Mutating a minibinder against a Kribbella acetyltransferase

The target is a GNAT superfamily N-acetyltransferase from Kribbella.

Target sequence: MTTTPPASGDRPPDGKSASAPIDLQVRNYDDPDAQLLVKALYAEQLDTYGFADSPDSEIVDDYGQPSGVLLVAYSPSGQPVGCGGYRTYDQVARVAEVRKMFVAPEYRGHGLGWQILRELEHRAVSHGARRILLETGALNYAAIRLYLASGYQAIPPYVPGRRETNRAFVKTL

Starting binder sequence: MTEKAKRIFKIYEEYYKEGKISEEQFERSLDLLPPLDHVFDLFKDISEEEFEEILEEFFKRVNQ

All structures and outcomes here are computed, not measured, so real binding may differ.

Trial 1. Does the binder's Leu42Phe variant lose affinity for the target?

Prediction: Yes, affinity is lost. In the starting design, our first baseline, Leu42 sits in helix 2 and only grazes the target's Leu133, Ile155 and Tyr158. An aromatic ring could reach further toward these hydrophobic side chains, but the variant cannot be placed reliably on the target, so the contacts leave the loss unexplained. The baseline stays.

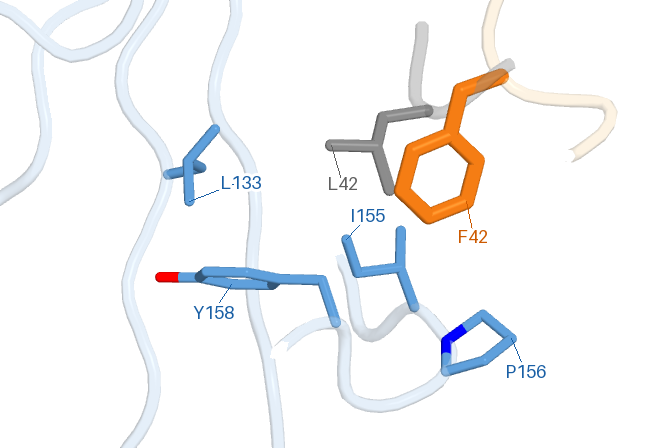
Leu42Phe overlaid on the baseline pose near target Leu133, Ile155, Pro156 and Tyr158, with the old side chain gray, the new one orange and target residues blue. The close-ups each come from a single predicted structure, whose polar contacts are dashed; only those that persist from model to model count as bonds in the text.

Trial 2. Would Pro35Glu with Leu42Gly hurt the binder's grip on the target?

Prediction: Yes, it would weaken binding. Binder Pro35, also in helix 2, brushes target Asp90, where a glutamate might meet charge repulsion. Glycine at 42 removes a hydrophobic side chain and tends to loosen a helix. No dependable binding pose emerges, and either mutation could be responsible. Neither is kept.

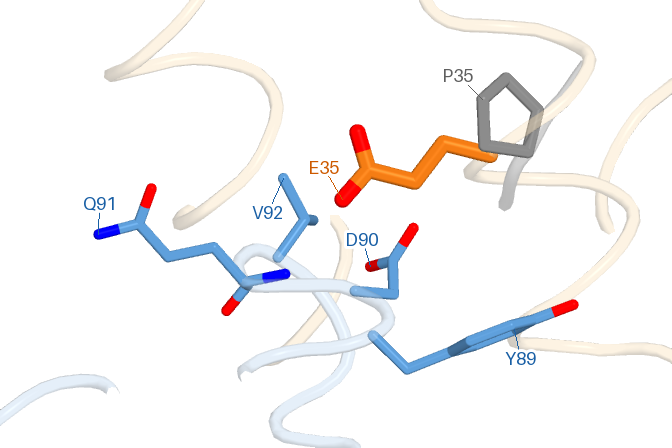
Pro35Glu overlaid on the baseline pose, with target Tyr89, Asp90, Gln91 and Val92.

Trial 3. Would you keep the Pro35Val and Asp45Gln variant or drop it?

Prediction: Drop it; binding suffers. Binder Asp45, in the loop between helices 2 and 3, forms a salt bridge and a backbone hydrogen bond with target Arg131, and also hydrogen bonds to target Thr172. Neutral glutamine cannot form a salt bridge, which may matter. However, the variant's placement is uncertain, and valine changes the light touch on target Asp90 at the same time.

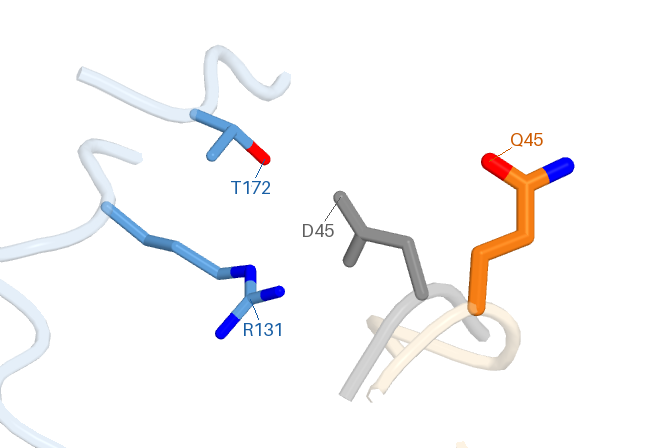
Asp45Gln with target Arg131 and Thr172.

Trial 4. Does Leu42Phe combined with Arg61Lys sacrifice binding strength?

Prediction: No, strength improves greatly. Binder Phe42 now lies against target Tyr89, Leu133, Ile155 and Tyr158, a patch well suited to a broad nonpolar ring. In helix 3, binder Lys61 keeps the hydrogen bond and packing that arginine had with target Gln91 and adds contact with Val92. Binder Asp45 loses its backbone hydrogen bond to target Arg131.

It is tempting to credit the ring, but Leu42Phe alone did worse in trial 1, and Arg61Lys has not been tested alone. The gain belongs to the pair, and this variant becomes the baseline.

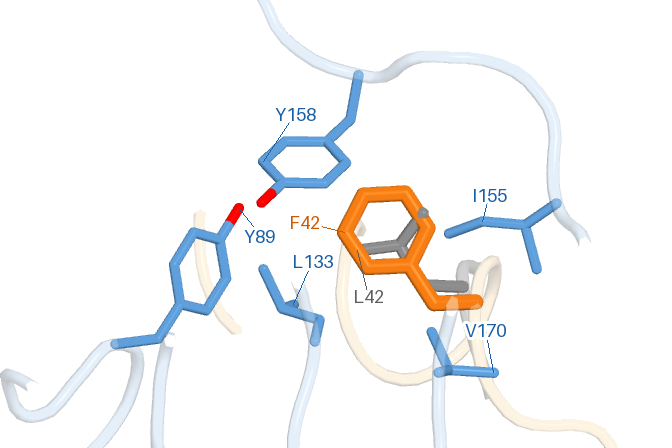
Leu42Phe with target Tyr89, Leu133, Ile155, Tyr158 and Val170.

Trial 5. Does the Lys44Asp variant lose affinity for the target?

Prediction: Yes, a great deal of affinity is lost. Binder Lys44 lies in the loop and has no lasting contact with the target, yet reversing its charge leaves the binder without a reliable pose. The contacts do not account for this. The mutation is dropped.

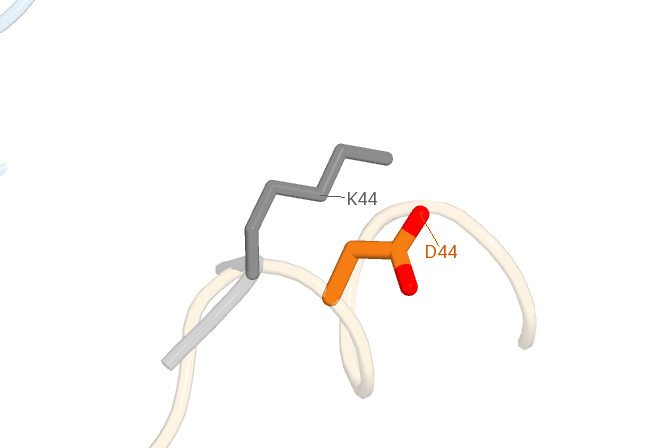
Lys44Asp overlaid on the baseline pose, with no target residue close enough to draw.

Trial 6. Would Glu50Gly hurt the binder's grip on the target?

Prediction: Yes, it would weaken binding sharply. From helix 3, binder Glu50 forms salt bridges with target Arg130 and Arg131. Glycine offers these positive side chains nothing, and the variant finds no convincing position on the target. The missing charge is a likely cause, perhaps helped by a less stable helix. Glu50 stays.

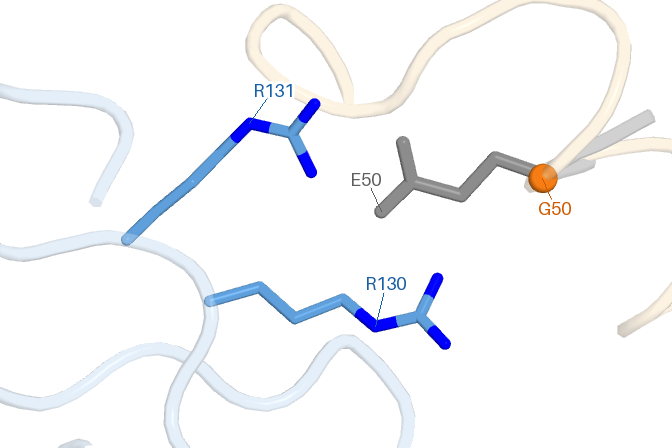
Glu50Gly overlaid on the baseline pose, with target Arg130 and Arg131.

Trial 7. Would you keep the Phe58Ile variant or drop it?

Prediction: Drop it; binding suffers badly. Binder Phe58, in helix 3, rests against Val92 in a target loop. Isoleucine is still hydrophobic but has a shorter reach, so it may cover the valine less well in this baseline. With no trustworthy pose for the variant, that remains a guess.

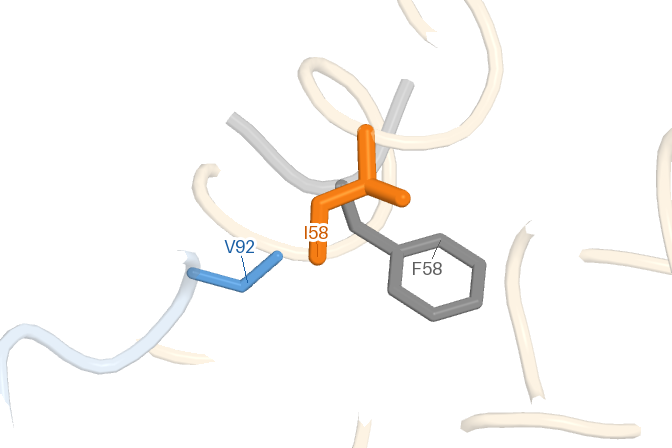
Phe58Ile overlaid on the baseline pose, with target Val92.

Trial 8. Does combining Lys44Asp and Phe58Ile sacrifice binding strength?

Prediction: Yes, much of the strength is sacrificed. The binder's loop charge is reversed and the ring that meets target Val92 is removed. As with each mutation separately, the binding pose is unresolved, so neither compensates for the other here. The baseline is unchanged.

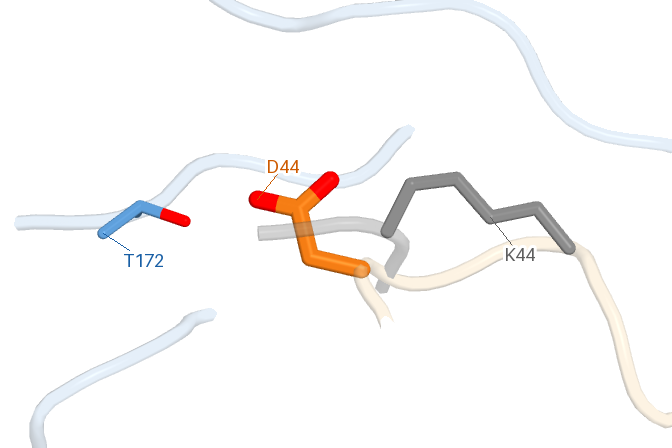
Lys44Asp overlaid on the baseline pose, with target Thr172.

Trial 9. Does the Phe42Tyr and Glu53Tyr variant lose affinity for the target?

Prediction: Yes, affinity is lost. Binder Tyr42 still meets target Leu133, Ile155 and Tyr158, but no longer Tyr89. In helix 3, binder Glu53 had a salt bridge with target Arg130, whereas Tyr53 leans on target Arg94. The loss could come from a hydroxyl fitting poorly into a largely nonpolar patch, from the missing charge pair, or from both. Neither mutation goes forward.

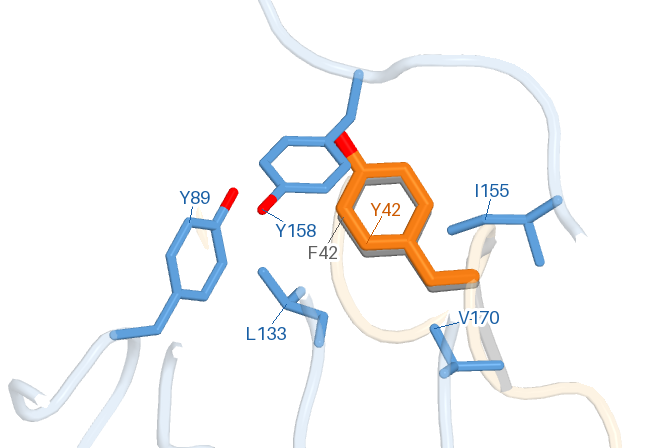
Phe42Tyr with target Tyr89, Leu133, Ile155, Tyr158 and Val170.

Trial 10. Would Phe43His hurt the binder's grip on the target?

Prediction: Yes, it would weaken binding severely. Binder Phe43 reaches from the loop to Val95, Arg131, Leu133 and Val170 on the target's strands. Those aliphatic side chains, including the hydrocarbon stem of the arginine, suit a large hydrophobic ring. Histidine is smaller and more polar, which plausibly explains why the variant has no secure placement. Phe43 stays.

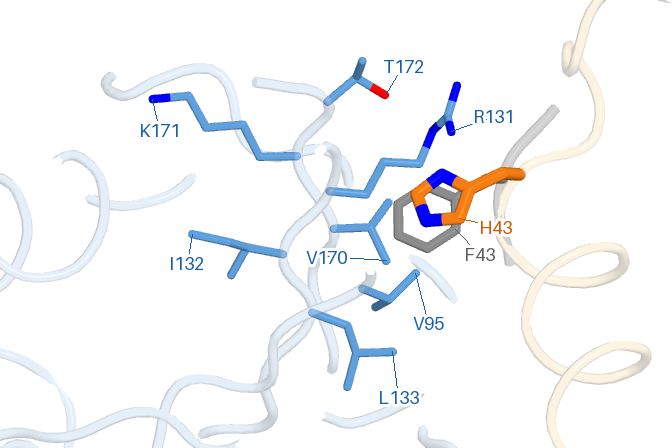
Phe43His overlaid on the baseline pose, with target residues including Val95, Arg131, Leu133 and Val170.

Trial 11. Would you keep the Phe42Tyr and Glu57Asp variant or drop it?

Prediction: Drop it; binding suffers heavily. Binder Tyr42 again misses target Tyr89 while retaining Leu133, Ile155 and Tyr158. In helix 3, the shorter binder Asp57 still touches target Val92, as glutamate did. Elsewhere, binder Ile54 gains contact with that valine and binder Leu36 loses it, while binder Val39 comes away from target Ala93 and Val95. This suggests that helix 2 sits less snugly, though the blame cannot be divided between the mutations.

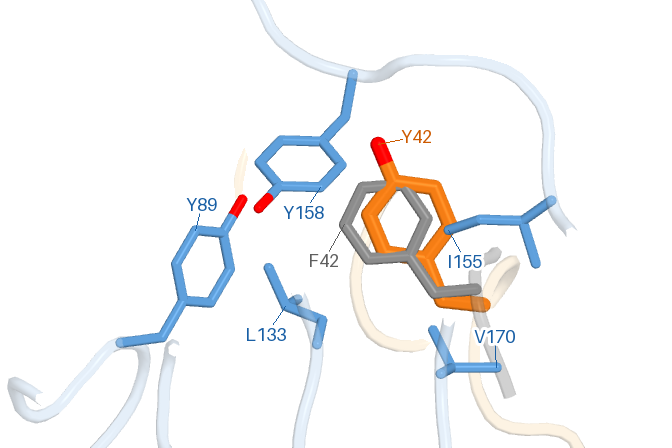
Phe42Tyr with target Tyr89, Leu133, Ile155, Tyr158 and Val170.

Trial 12. Does Glu50Arg sacrifice binding strength?

Prediction: Yes, the sacrifice is large. The binder glutamate that pairs with target Arg130 and Arg131 becomes a positive residue likely to repel them, and no credible pose results. Arginine suits a helix far better than glycine does, so the two losses at this position point to the negative charge as what matters. The baseline stays.

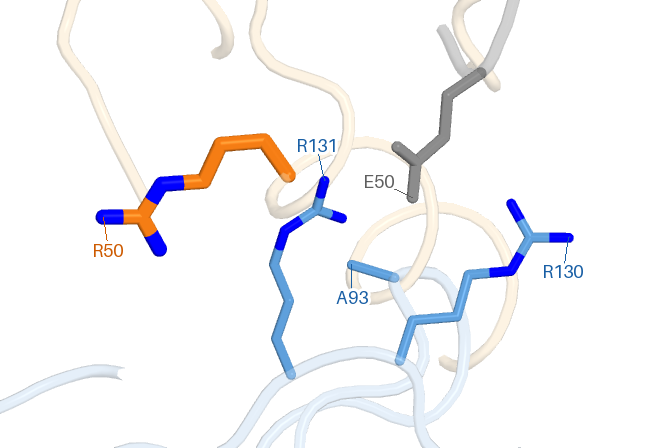
Glu50Arg overlaid on the baseline pose, with target Ala93, Arg130 and Arg131.

Trial 13. Does the Pro34Arg variant lose affinity for the target?

Prediction: No, it gains affinity. Neither proline nor arginine at this position in the binder's helix 2 makes a persistent contact with the target, and binder Leu36 and Lys61 both lose their packing against target Val92. The contacts therefore do not explain the gain. Replacing proline, which restricts the backbone and cannot donate a backbone hydrogen bond, may help the helix itself. Arg34 joins Phe42 and Lys61 in the new baseline.

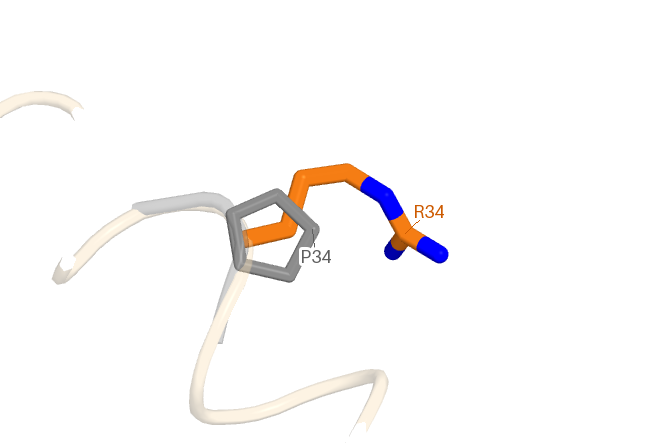
Pro34Arg, with no target residue close enough to draw.

Trial 14. Would Lys44Asp with Phe58Ile hurt the grip of this baseline?

Prediction: No, binding should hold about steady. Binder Asp44, like the lysine, stays clear of the target, and binder Ile58 only skims target Val92. Binder Leu36 and Lys61 regain contact with that valine, perhaps making up for the missing ring, and Leu36 also reaches target Ala93. Binder Ile46 loses contact with target Arg131.

The same pair was very costly in trial 8, and the only sequence difference is Arg34. The predicted effect of a mutation can thus depend on the rest of the binder. With no gain on offer, the pair is not kept.

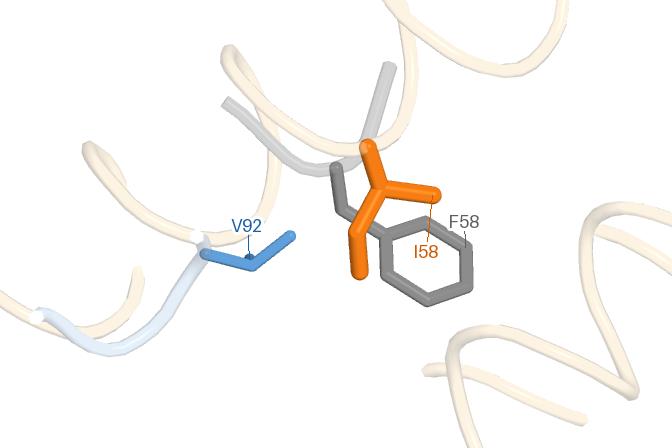
Phe58Ile with target Val92.

Trial 15. Would you keep the Phe43Leu and Asp45Glu variant or drop it?

Prediction: Drop it; binding suffers greatly. Binder Leu43 retains target Arg131 but misses Val95, Leu133 and Val170. Binder Asp45, whose backbone hydrogen bond is back in this baseline, engages target Arg131 and Thr172. Glu45 carries the same charge but loses the salt bridge and hydrogen bonds, merely grazing Arg131. Binder Val39 and Ile46 also let go of target Val95 and Arg131, respectively, while binder Leu36 and Glu50 gain packing against target Val92 and Arg130. The two mutations cannot be separated, but the loop seems to need the right shapes as well as the right chemistry.

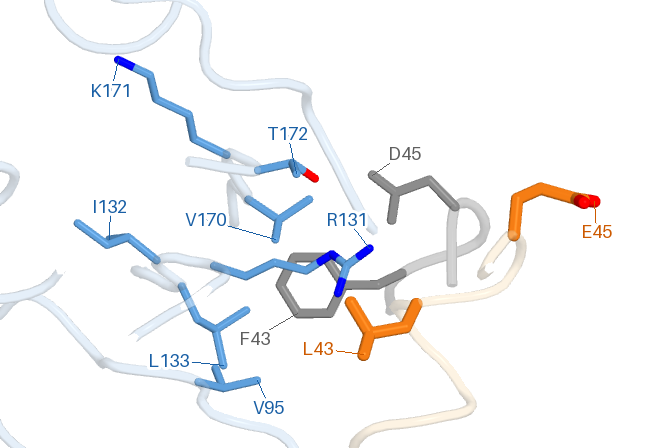
Phe43Leu and Asp45Glu with target residues including Val95, Arg131, Leu133, Val170 and Thr172.

Trial 16. Does Leu32Arg sacrifice binding strength?

Prediction: Yes, strength falls steeply. Binder Leu32, in helix 2, has only a glancing contact with target Val92, and the arginine variant cannot be positioned with confidence. So slight a contact hardly explains the loss. The leucine may support the binder's own fold, or a charge may be unwelcome near the valine. The mutation is dropped.

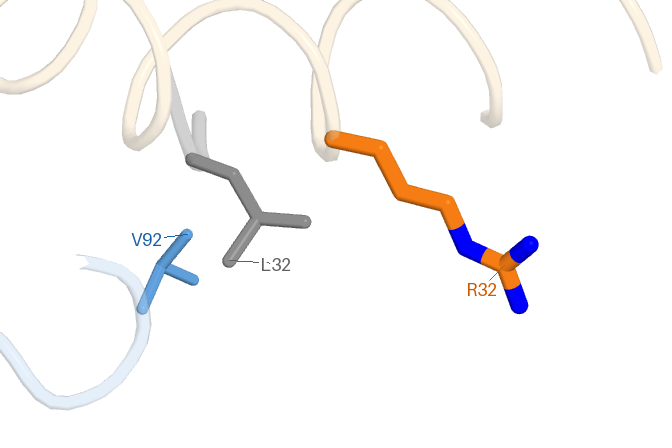
Leu32Arg overlaid on the baseline pose, with target Val92.

The best design overall is the baseline from trial 13, carrying Pro34Arg, Leu42Phe and Arg61Lys. It is predicted to bind far better than the starting design, with a confidently modelled interface.

Final binder sequence: MTEKAKRIFKIYEEYYKEGKISEEQFERSLDLLRPLDHVFDFFKDISEEEFEEILEEFFKKVNQ

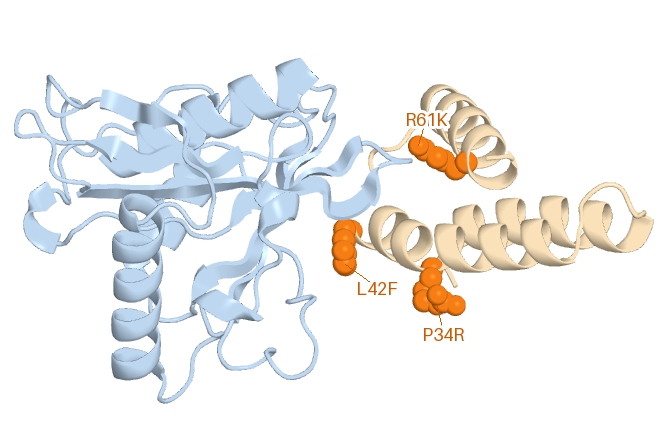
The final complex, with the target pale blue, the binder pale orange and the side chains that differ from the start shown as orange spheres.

For this target, the predictions favor a hydrophobic center bordered by acidic residues. Binder Phe43 covers target Val95, Arg131, Leu133 and Val170, and Phe42 covers Tyr89, Leu133, Ile155 and Tyr158, although the latter helps only once Lys61 accompanies it. Binder Val39 adds a compact nonpolar contact with target Tyr89, Asp90, Ala93 and Val95. On the binder's acidic border, Asp45 pairs with target Arg131 and hydrogen bonds to Thr172, Glu50 pairs with Arg131, and Glu53 with Arg130, while Ile46 nestles against Arg131. Along helix 3, binder Ile54 meets target Ala93, Glu57 and Phe58 meet Val92, and Lys61 meets Gln91. Away from the contacts, arginine is favored over proline at binder position 34.

The predictions argue against removing or reversing the binder's charge at 50, putting histidine at 43 or putting arginine at 32. Tyrosine at 42, leucine at 43 and replacements for Asp45, Glu53 or Glu57 also appear only in poorer variants, though always alongside another mutation. Lys44 and Phe58 are best left in place, since changing them is at best predicted to make little difference.